# Reading a nanobody interface with an FMN reductase-like protein

The target, an NADPH-dependent FMN reductase-like domain-containing protein from Lachnospiraceae: MNIIVSFSGRCGGNCDAIAKYISSGDDCLLFMRELSTQPCANCSYECMSGPCKYRDDGTYAFFEKLSLADKIFFIIPMYCGNPSALYFIMNERCQDYFMQNQSQYENITKKLYIIAVYGNADEYPDFLNLFARQYDFKNAKEHILGLERHKYKQKMKDFLLDAEDVKVKLNIFTGKSKTQFPS

The starting nanobody: QVKLEESGGGLVQAGGSLRLSCAASERLDNIYAVAWFRQAPGAEREFVAVINWKRGSTYYADSVKGRFTISRDNAKVTVYLQMNNLKREDTAVYFCAVSYDLDNLLRPERYDYWGQGTQVTVSS

Backbone model:
């Protein structure tokens, strides 16, 4: 069972469409905007000696689901060279959940794959390396796929999935269809 | 410098089967993908199928989907194209090619190294 997460704040855009496209009937499809996630905020540092003050929000259940997946796909819209706010809200809560279990975090990041969606990268050609640093990906090309909208169309209303090259990239990157070896 | 050698082409009756092989001269550890293209006389090279070398994920042209299967054997450094239910329109020279990245895998000009090609002829 794979887990596919759209980090888009808007319904029905490219990230949601890509998430649906790479999903199969057994996969878990999540929309971060629909999860009750609280950013790290005012507290008395409860996480240093016990559970986070905000432990009853949707964040811990989300991380528990990630632990159970075979593969995890994050589909993240990029703005001005950075991930969406929903990504940062999720990401900053990783410390309080994984602080005392680094091996669980490492097991999740080994099966984590990033699909970044953005307009163009002309001013910041290596900006997706932020994910390689964050998750210590040894081979970034195996874990990070960039989908640049301006490469295929100039208008915001066009869908990336209208381009066959995007379908090829997604199928090859995610393993949506695998060939069985002859015996 | 990778050298690619295709084999397994030949003459076959419509409805028959052939298996093409593409053997590489050295390890493909840095190769992202291996593809098959074909070219009929007087036509441009046409994408057939592609496989990711490390994970084995695949993509097929609509014209061959369900009839052709691309596969690889990492130990033998070889990619295969099993072609079933062959049709006259499958007659072409078949080429294998390697790419070091995921970009524009449908476009032949984006592939870094090519084999010499092997002829497949389907008779009625």
């Amino acid at each position: 069972m794979n887990i596919i997460v759209s980090f888009s704040g808007r319904c029905g855009g490219n990230c949601d469409a890509i998430a649906k496209y790479i999903s199969s009937g057994d996969d878990c499809l999540l929309f971060m905007r629909e999860l009750s996630t609280q950013p790290c905020a005012n507290c008395s540092y409860e996480c240093m000696s016990g559970p986070c003050k905000y432990r009853d929000d949707g964040t811990y259940a989300f991380f528990e689901k990630l632990s159970l997946a075979d593969k995890i796909f994050f589909i993240i819209p990029m703005y001005c060279g950075n991930p969406s706010a929903l990504y940062f809200i999720m990401n900053e809560r990783c410390q309080d959940y994984f602080m005392q279990n680094q091996s669980q975090y490492e097991n999740i990041t080994k099966k984590l794959y990033i699909i970044a969606v953005y307009g163009n990268a002309d001013e910041y050609p290596d900006f997706l390396n932020l994910f390689a640093r964050q998750y210590d990906f040894k081979n970034a090309k195996e874990h990070i796929l960039g989908l640049e909208r301006h490469k295929y169309k100039q208008k915001m209303k066009d869908f990336l999935l209208d381009a066959e090259d995007v379908k090829v990239k997604l199928n090859i990157f995610t393993g949506k269809s695998k060939t069985q070896f002859p015996s | 410098q990778v050298k690619l050698e295709e084999s397994g082409g030949g003459l076959v009756q419509a409805g028959g089967s052939l298996r093409l092989s593409c053997a590489a001269s050295e390890r493909l550890d840095n190769i992202y993908a291996v593809a098959w293209f074909r070219q009929a006389p007087g036509a441009e090279r046409e994408f057939v199928a592609v496989i990711n070398w490390k994970r084995g994920s695949t993509y097929y042209a609509d014209s061959v989907k369900g009839r052709f299967t691309i596969s690889r054997d990492n130990a033998k450094v070889t990619v295969y194209l099993q072609m079933n239910n062959l049709k006259r329109e499958d007659t072409a020279v078949y080429f294998c090619a390697v790419s070091y990245d995921l970009d524009n895998l449908l476009r032949p000009e984006r592939y870094d190294y090519w084999g010499q090609g092997t002829q497949v002829t389907v008779s009625s």

Numbering ran sequentially along each chain, not by an antibody scheme. Of the residues named here, those up to 106 belonged to the binder and those from 113 onward to the target.

The largely helical site had a hydrophobic patch, including target V168, I172 and F173, alongside the charged K141, E142, K151, D165 and K169. The binder met it mainly through its CDR2 and CDR3 loops. All structures and binding outcomes were predictions from a model of the interface, not measurements.

## Charged contacts of CDR2 and CDR3

Design 1 changed R to L at position 55 and L to K at position 106. In CDR2, R55 had hydrogen-bonded to the backbone of target E142, I172 and F173 and rested against F173; in CDR3, L106 had touched E164 and V168. Predicted binding was greatly reduced from the start, and no reliable pose emerged. Leucine's side chain cannot donate hydrogen bonds, and lysine may have suited V168 poorly.

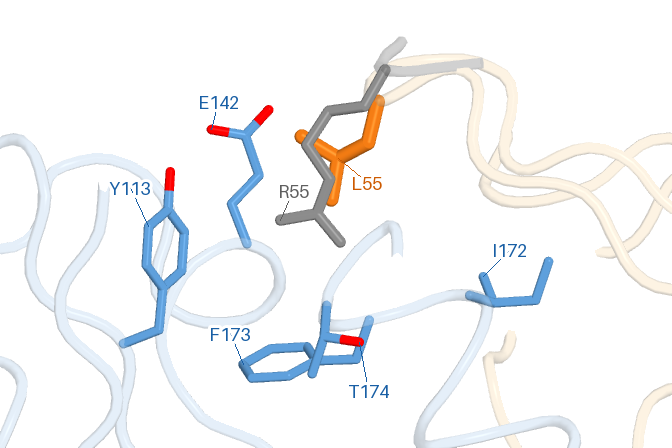
R to L at position 55, overlaid on the earlier pose near target E142, I172 and F173, with the old side chain gray, the new one orange and target residues blue. These views use one predicted model apiece and draw its polar contacts as dashes; the text follows the consensus of the predictions, so the two can differ.

Design 2 changed R to G at position 55 and D to G at position 103. Besides R55's backbone bonds, this involved D103's salt bridges to target K151 and K169. The design ranked far worse than the start and could not be placed with confidence. Glycine probably gave up both sets of contacts while loosening the loops.

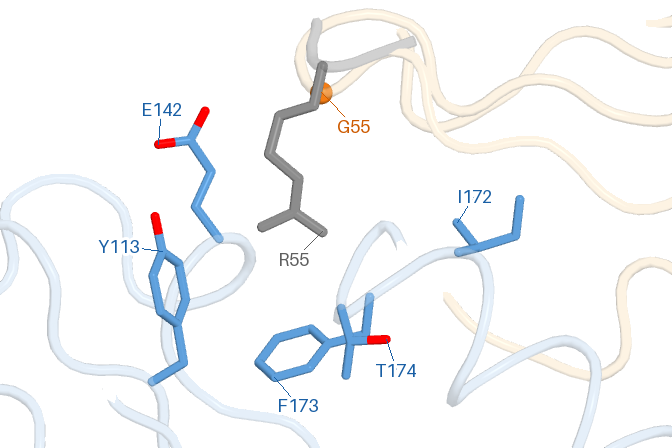
R to G at position 55, overlaid on the earlier pose near target E142, I172 and F173.

## Around target E142, I172 and L145

Design 3 changed K to H at position 54, S to I at position 57 and Y to R at position 100. K54 had formed a salt bridge with target E142, S57 had touched I172 and bonded to its backbone, and Y100 had only grazed K141. Predicted binding improved, making this the running best.

H54 stayed against E142 without the salt bridge, I57 lay against I172 and G175, and R100 made a backbone hydrogen bond to K141. Binder Y32, V50 and N52 left I172, with Y32 now meeting K141 and E142, and N52 bonding to E142. A larger nonpolar side chain on I172 may have helped, but no substitution was tested alone.

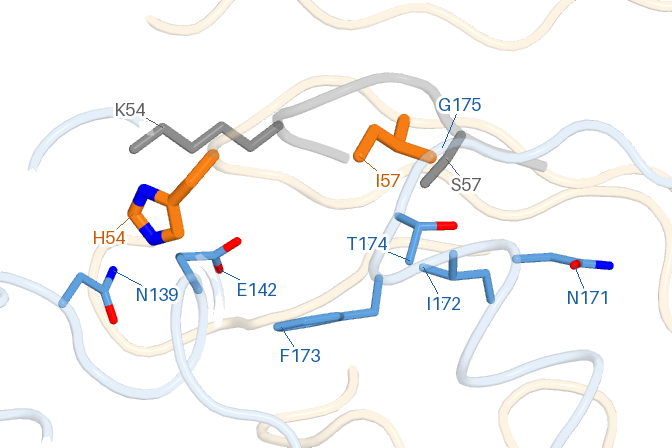
S to I at position 57 and K to H at position 54, with target E142, I172 and G175.

Design 4 changed D to T at position 29, in CDR1, and L to I at position 102. D29 had brushed target N139, while L102 had lain against K169, I172 and F173. The pair was predicted to be advantageous and was carried forward. T29 made no lasting contact, whereas I102 exchanged I172 for L145, and binder R55 shifted its packing from Y113 to F173. Isoleucine branches closer to the backbone than leucine, a shape that perhaps fitted this patch better.

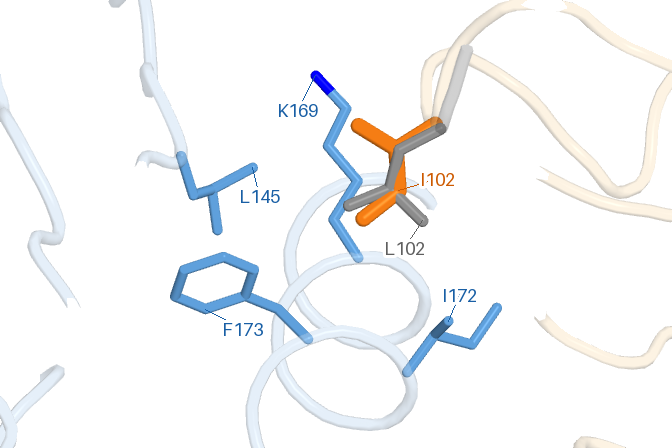
L to I at position 102, among target L145, K169, I172 and F173.

## Along the target surface from D165 to F173

Design 5 changed Y to Q at position 59 and D to Y at position 103. Y59 had covered target V168, N171 and I172, and D103 had paired with K151 and K169. By the model, this design was far less likely to bind than the running best, and its pose was uncertain. Losing the ring at 59, the charge at 103 or both could explain that.

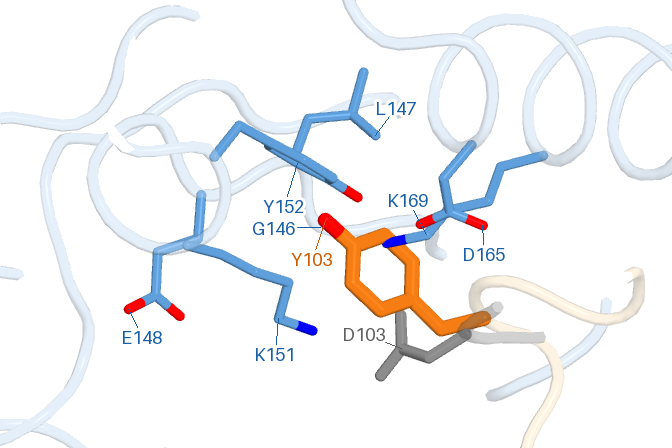
D to Y at position 103, overlaid on the earlier pose near target K151, D165 and K169.

Design 6 changed R to K at position 55 and N to A at position 104. R55 had held target E142 by a salt bridge and F173 by packing and a bond to its backbone; N104 had made a backbone hydrogen bond to D165. The pair was predicted to be very damaging, leaving no dependable pose. Lysine kept the charge but lacked arginine's flat, multi-donor tip, a plausible cause, though alanine may have contributed.

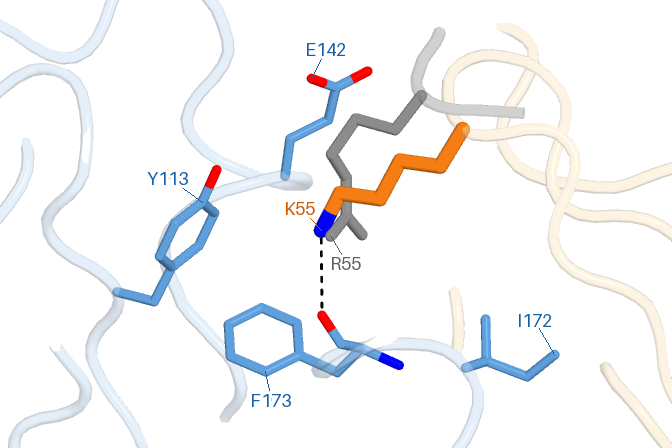
R to K at position 55, with target Y113, E142, I172 and F173.

Design 7 changed Y to Q at position 32 and I to L at position 102. Y32, in CDR1, had leaned on target K141 and E142, and I102 on L145, K169 and F173. It ranked far worse than the running best. In a shifted pose, Q32 kept only K141, and L102 touched K169 and I172. Binder V50 and N52 returned to I172, while N52 and R55 lost their bonds to E142, suggesting that the disturbance had spread to CDR2.

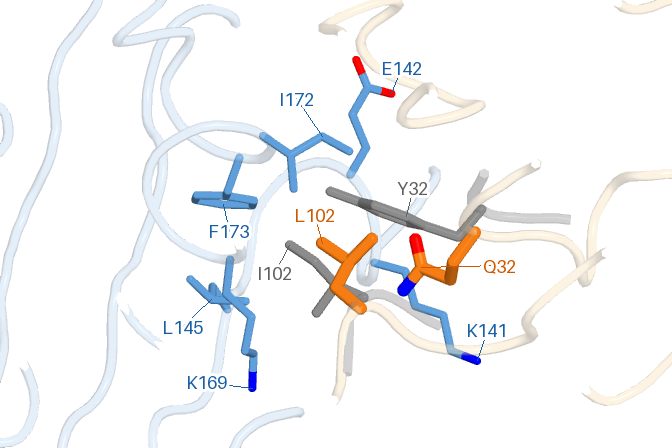
I to L at position 102 and Y to Q at position 32, with target K141, E142, L145 and I172.

Design 8 changed H to N at position 54 and Y to V at position 59. H54 had touched target E142, and Y59 had spanned V168, N171 and I172. The design was predicted to bind much more weakly. N54 gained a hydrogen bond to E142, but the pose moved: V59 met N171, I172 and F181 without reaching V168, and binder R55 stopped packing against F173. Valine was probably too short to replace the ring.

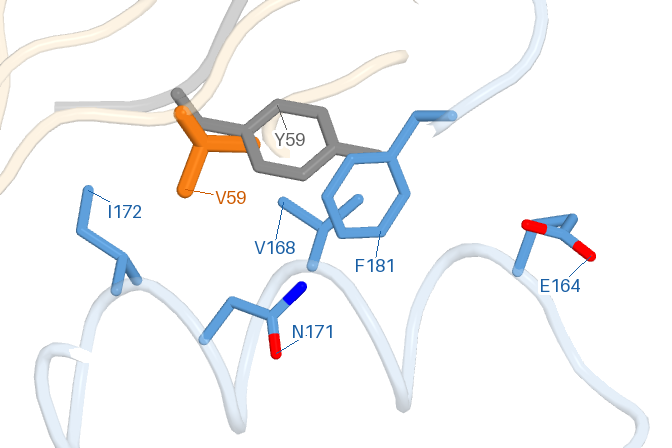
Y to V at position 59, with target V168, N171, I172 and F181.

## Binder Y32, Y59 and the surrounding loops

Design 9 changed Y to H at position 32, Y to F at position 59 and I to T at position 102. Y32 had contacted target K141 and E142, Y59 the patch around V168, and I102 the patch around L145. Predicted binding fell sharply, with no trustworthy pose. Even similar shapes alter polarity, and a hydroxyl lost at 59 or added at 102 might have mattered, as might the smaller ring at 32.

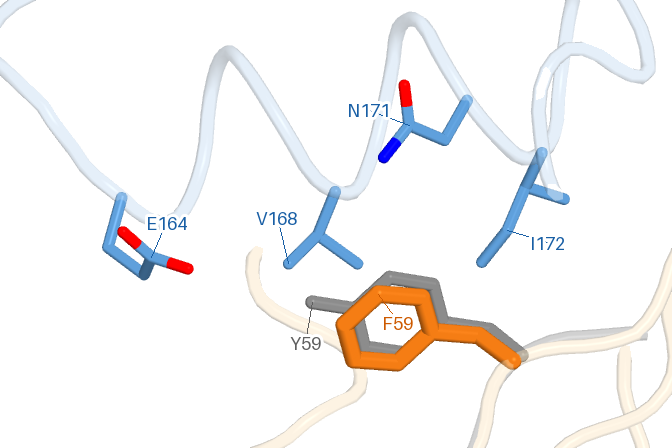
Y to F at position 59, overlaid on the earlier pose near target V168, N171 and I172.

Design 10 changed Y to N at position 32, N to M at position 52 and N to D at position 104. Y32 had packed against target K141 and E142, N52 had bonded to E142, and N104 to D165. The model made this design far less likely to bind and settled on no clear pose. Giving up two contacts with E142 at once was one possible cause.

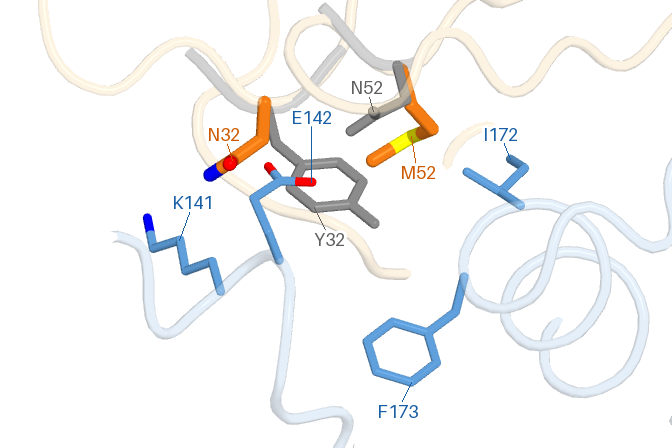
Y to N at position 32 and N to M at position 52, overlaid on the earlier pose near target K141 and E142.

Design 11 changed T to E at position 58 and Y to R at position 59. T58 had scarcely reached target S177, while Y59 had covered V168, N171 and I172. It ranked far worse, and its placement was unresolved. Two new charges may have been a poor exchange for a ring on a mostly nonpolar surface.

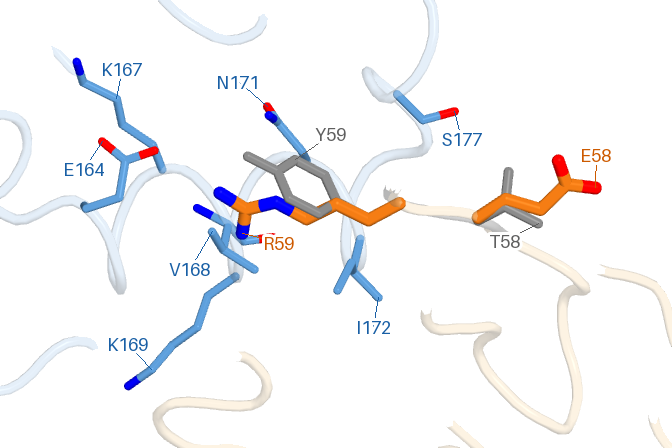
Y to R at position 59 and T to E at position 58, overlaid on the earlier pose near target V168, I172 and S177.

Design 12 changed Y to T at position 32 and I to K at position 102. The old residues had met target K141 and E142, and L145, K169 and F173, respectively. These substitutions were predicted to be severely damaging. There was no reliable pose to inspect, but lysine would plausibly have put a positive charge among hydrophobic groups and beside K169.

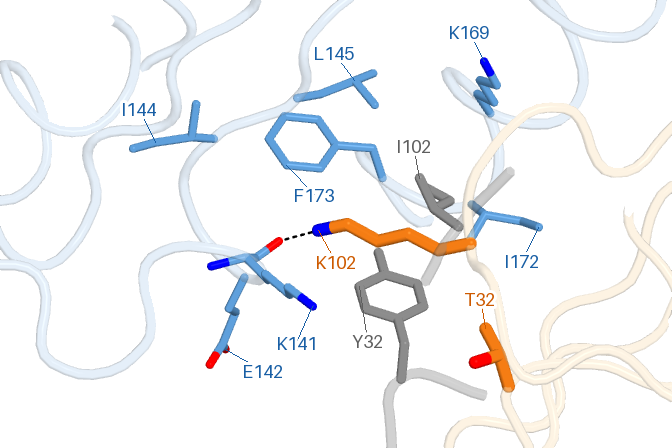
I to K at position 102 and Y to T at position 32, overlaid on the earlier pose near target K141, L145 and K169.

Design 13 changed R to L at position 100 and I to L at position 102. R100 had made the backbone bond to target K141, and I102 had touched L145, K169 and F173. Much weaker binding was predicted. L100 preserved the bond, while L102 traded L145 for I172. That again pointed to L145, although so small a change in contacts did not fully explain the drop.

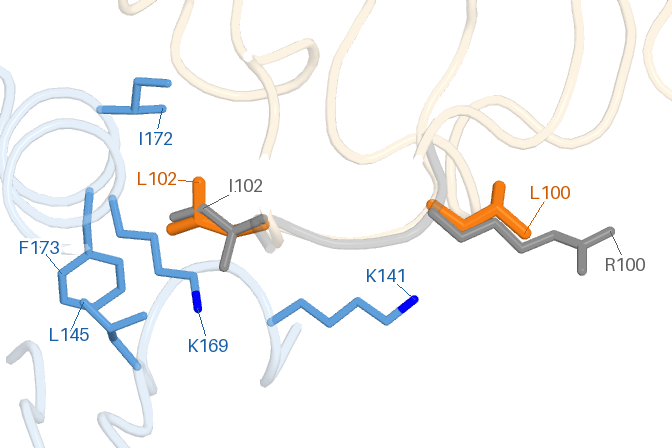
I to L at position 102 and R to L at position 100, with target K141, L145 and I172.

Design 14 changed H to S at position 54 and Y to A at position 59. H54 had rested on target E142, and Y59 on V168, N171 and I172. Predicted binding was greatly reduced. S54 hydrogen-bonded to E142, but A59 touched only F181. New contacts from binder Y32 to I172, F47 to F181 and D62 to Q180 apparently did not make up for the lost packing.

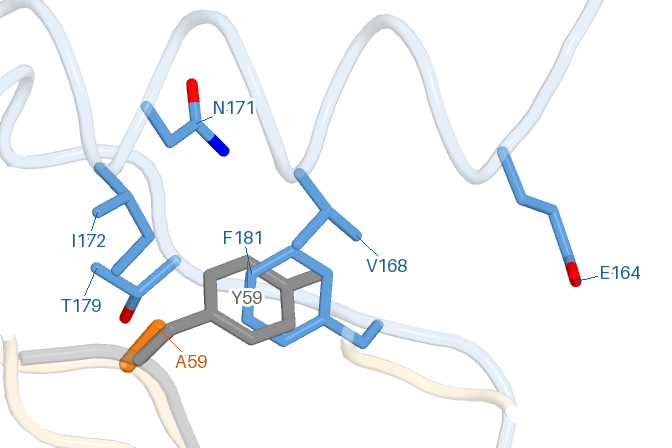
Y to A at position 59, with target V168, N171, I172 and F181.

## Near target G175, D165 and Y152

Design 15 changed I to L at position 57, N to E at position 104 and L to R at position 106. I57 had touched target I172 and G175, N104 had bonded to D165, and L106 had touched V168. Predicted binding was essentially unchanged, so design 4 remained the running best. L57 kept the same partners, and R106 reached E164 as well as V168. E104 retained the backbone bond and packed against D165 despite their like charges, while binder Y59 lost I172. Small gains and losses may have cancelled.

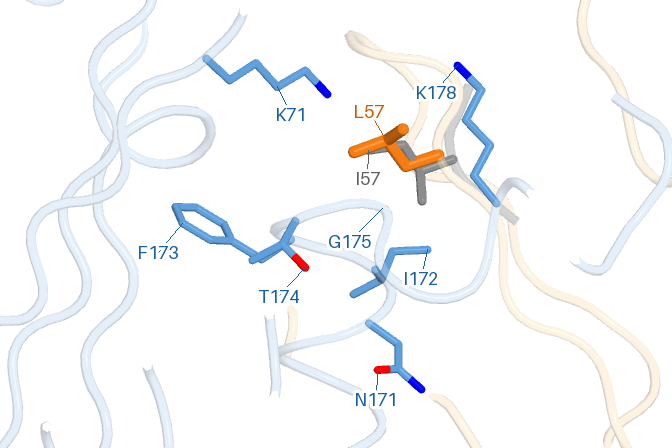
I to L at position 57, with target I172 and G175.

Design 16 changed T to D at position 29 and N to Y at position 104. T29 had lacked a steady partner, and N104 had offered only its backbone bond to target D165. The design was predicted to bind more tightly and became the running best. Y104 kept that bond and packed against Y152 and D165, while binder R55 gained Y113 and L105 gained I172. Because D29 made no steady contact either, the added ring was the likelier cause, though it was not tested alone.

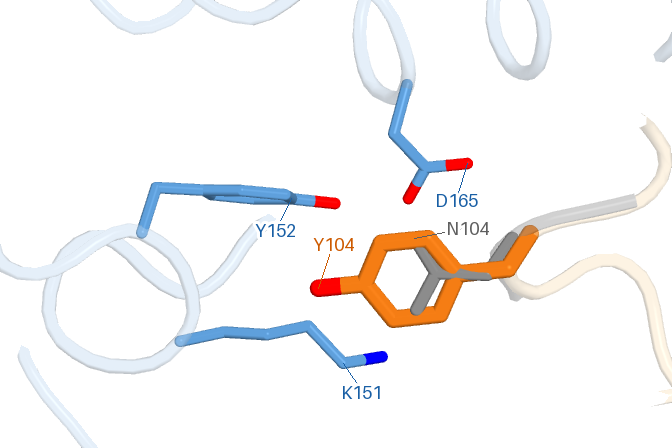
N to Y at position 104, with target K151, Y152 and D165.

## The whole interface

Design 16 was the best overall, ranking far better than the start, with a confidently predicted interface. It carried H54, I57, R100, I102 and Y104, with position 29 back at its original aspartate.

Its sequence: QVKLEESGGGLVQAGGSLRLSCAASERLDNIYAVAWFRQAPGAEREFVAVINWHRGITYYADSVKGRFTISRDNAKVTVYLQMNNLKREDTAVYFCAVSRDIDYLLRPERYDYWGQGTQVTVSS

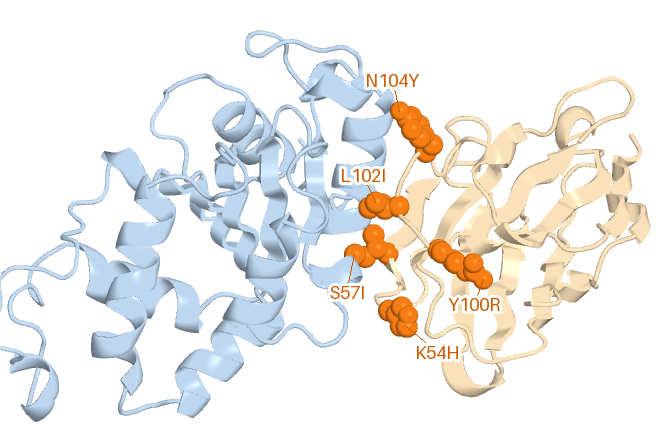
The final complex, with the target pale blue, the binder pale orange and side chains that differ from the start as orange spheres.

On the target's hydrophobic patch, the predictions favored binder tyrosine at 59 across V168, N171 and I172, isoleucine at 102 reaching L145, and isoleucine or leucine at 57. Around target K141 and E142, they favored Y32, a hydrogen-bonding N52, H54, R100 and an arginine at 55 linking E142 to F173. Further along CDR3, they favored aspartate at 103 for target K151 and K169, and an aromatic ring at 104 for Y152. Position 29 appeared less demanding, as did 106, where arginine was tolerated in one combination.

The predictions disfavored every design that replaced binder Y32, R55, Y59, I102 or D103, even with a close relative. Since substitutions always came in groups, these were the residues to preserve first, although none was shown to be individually essential.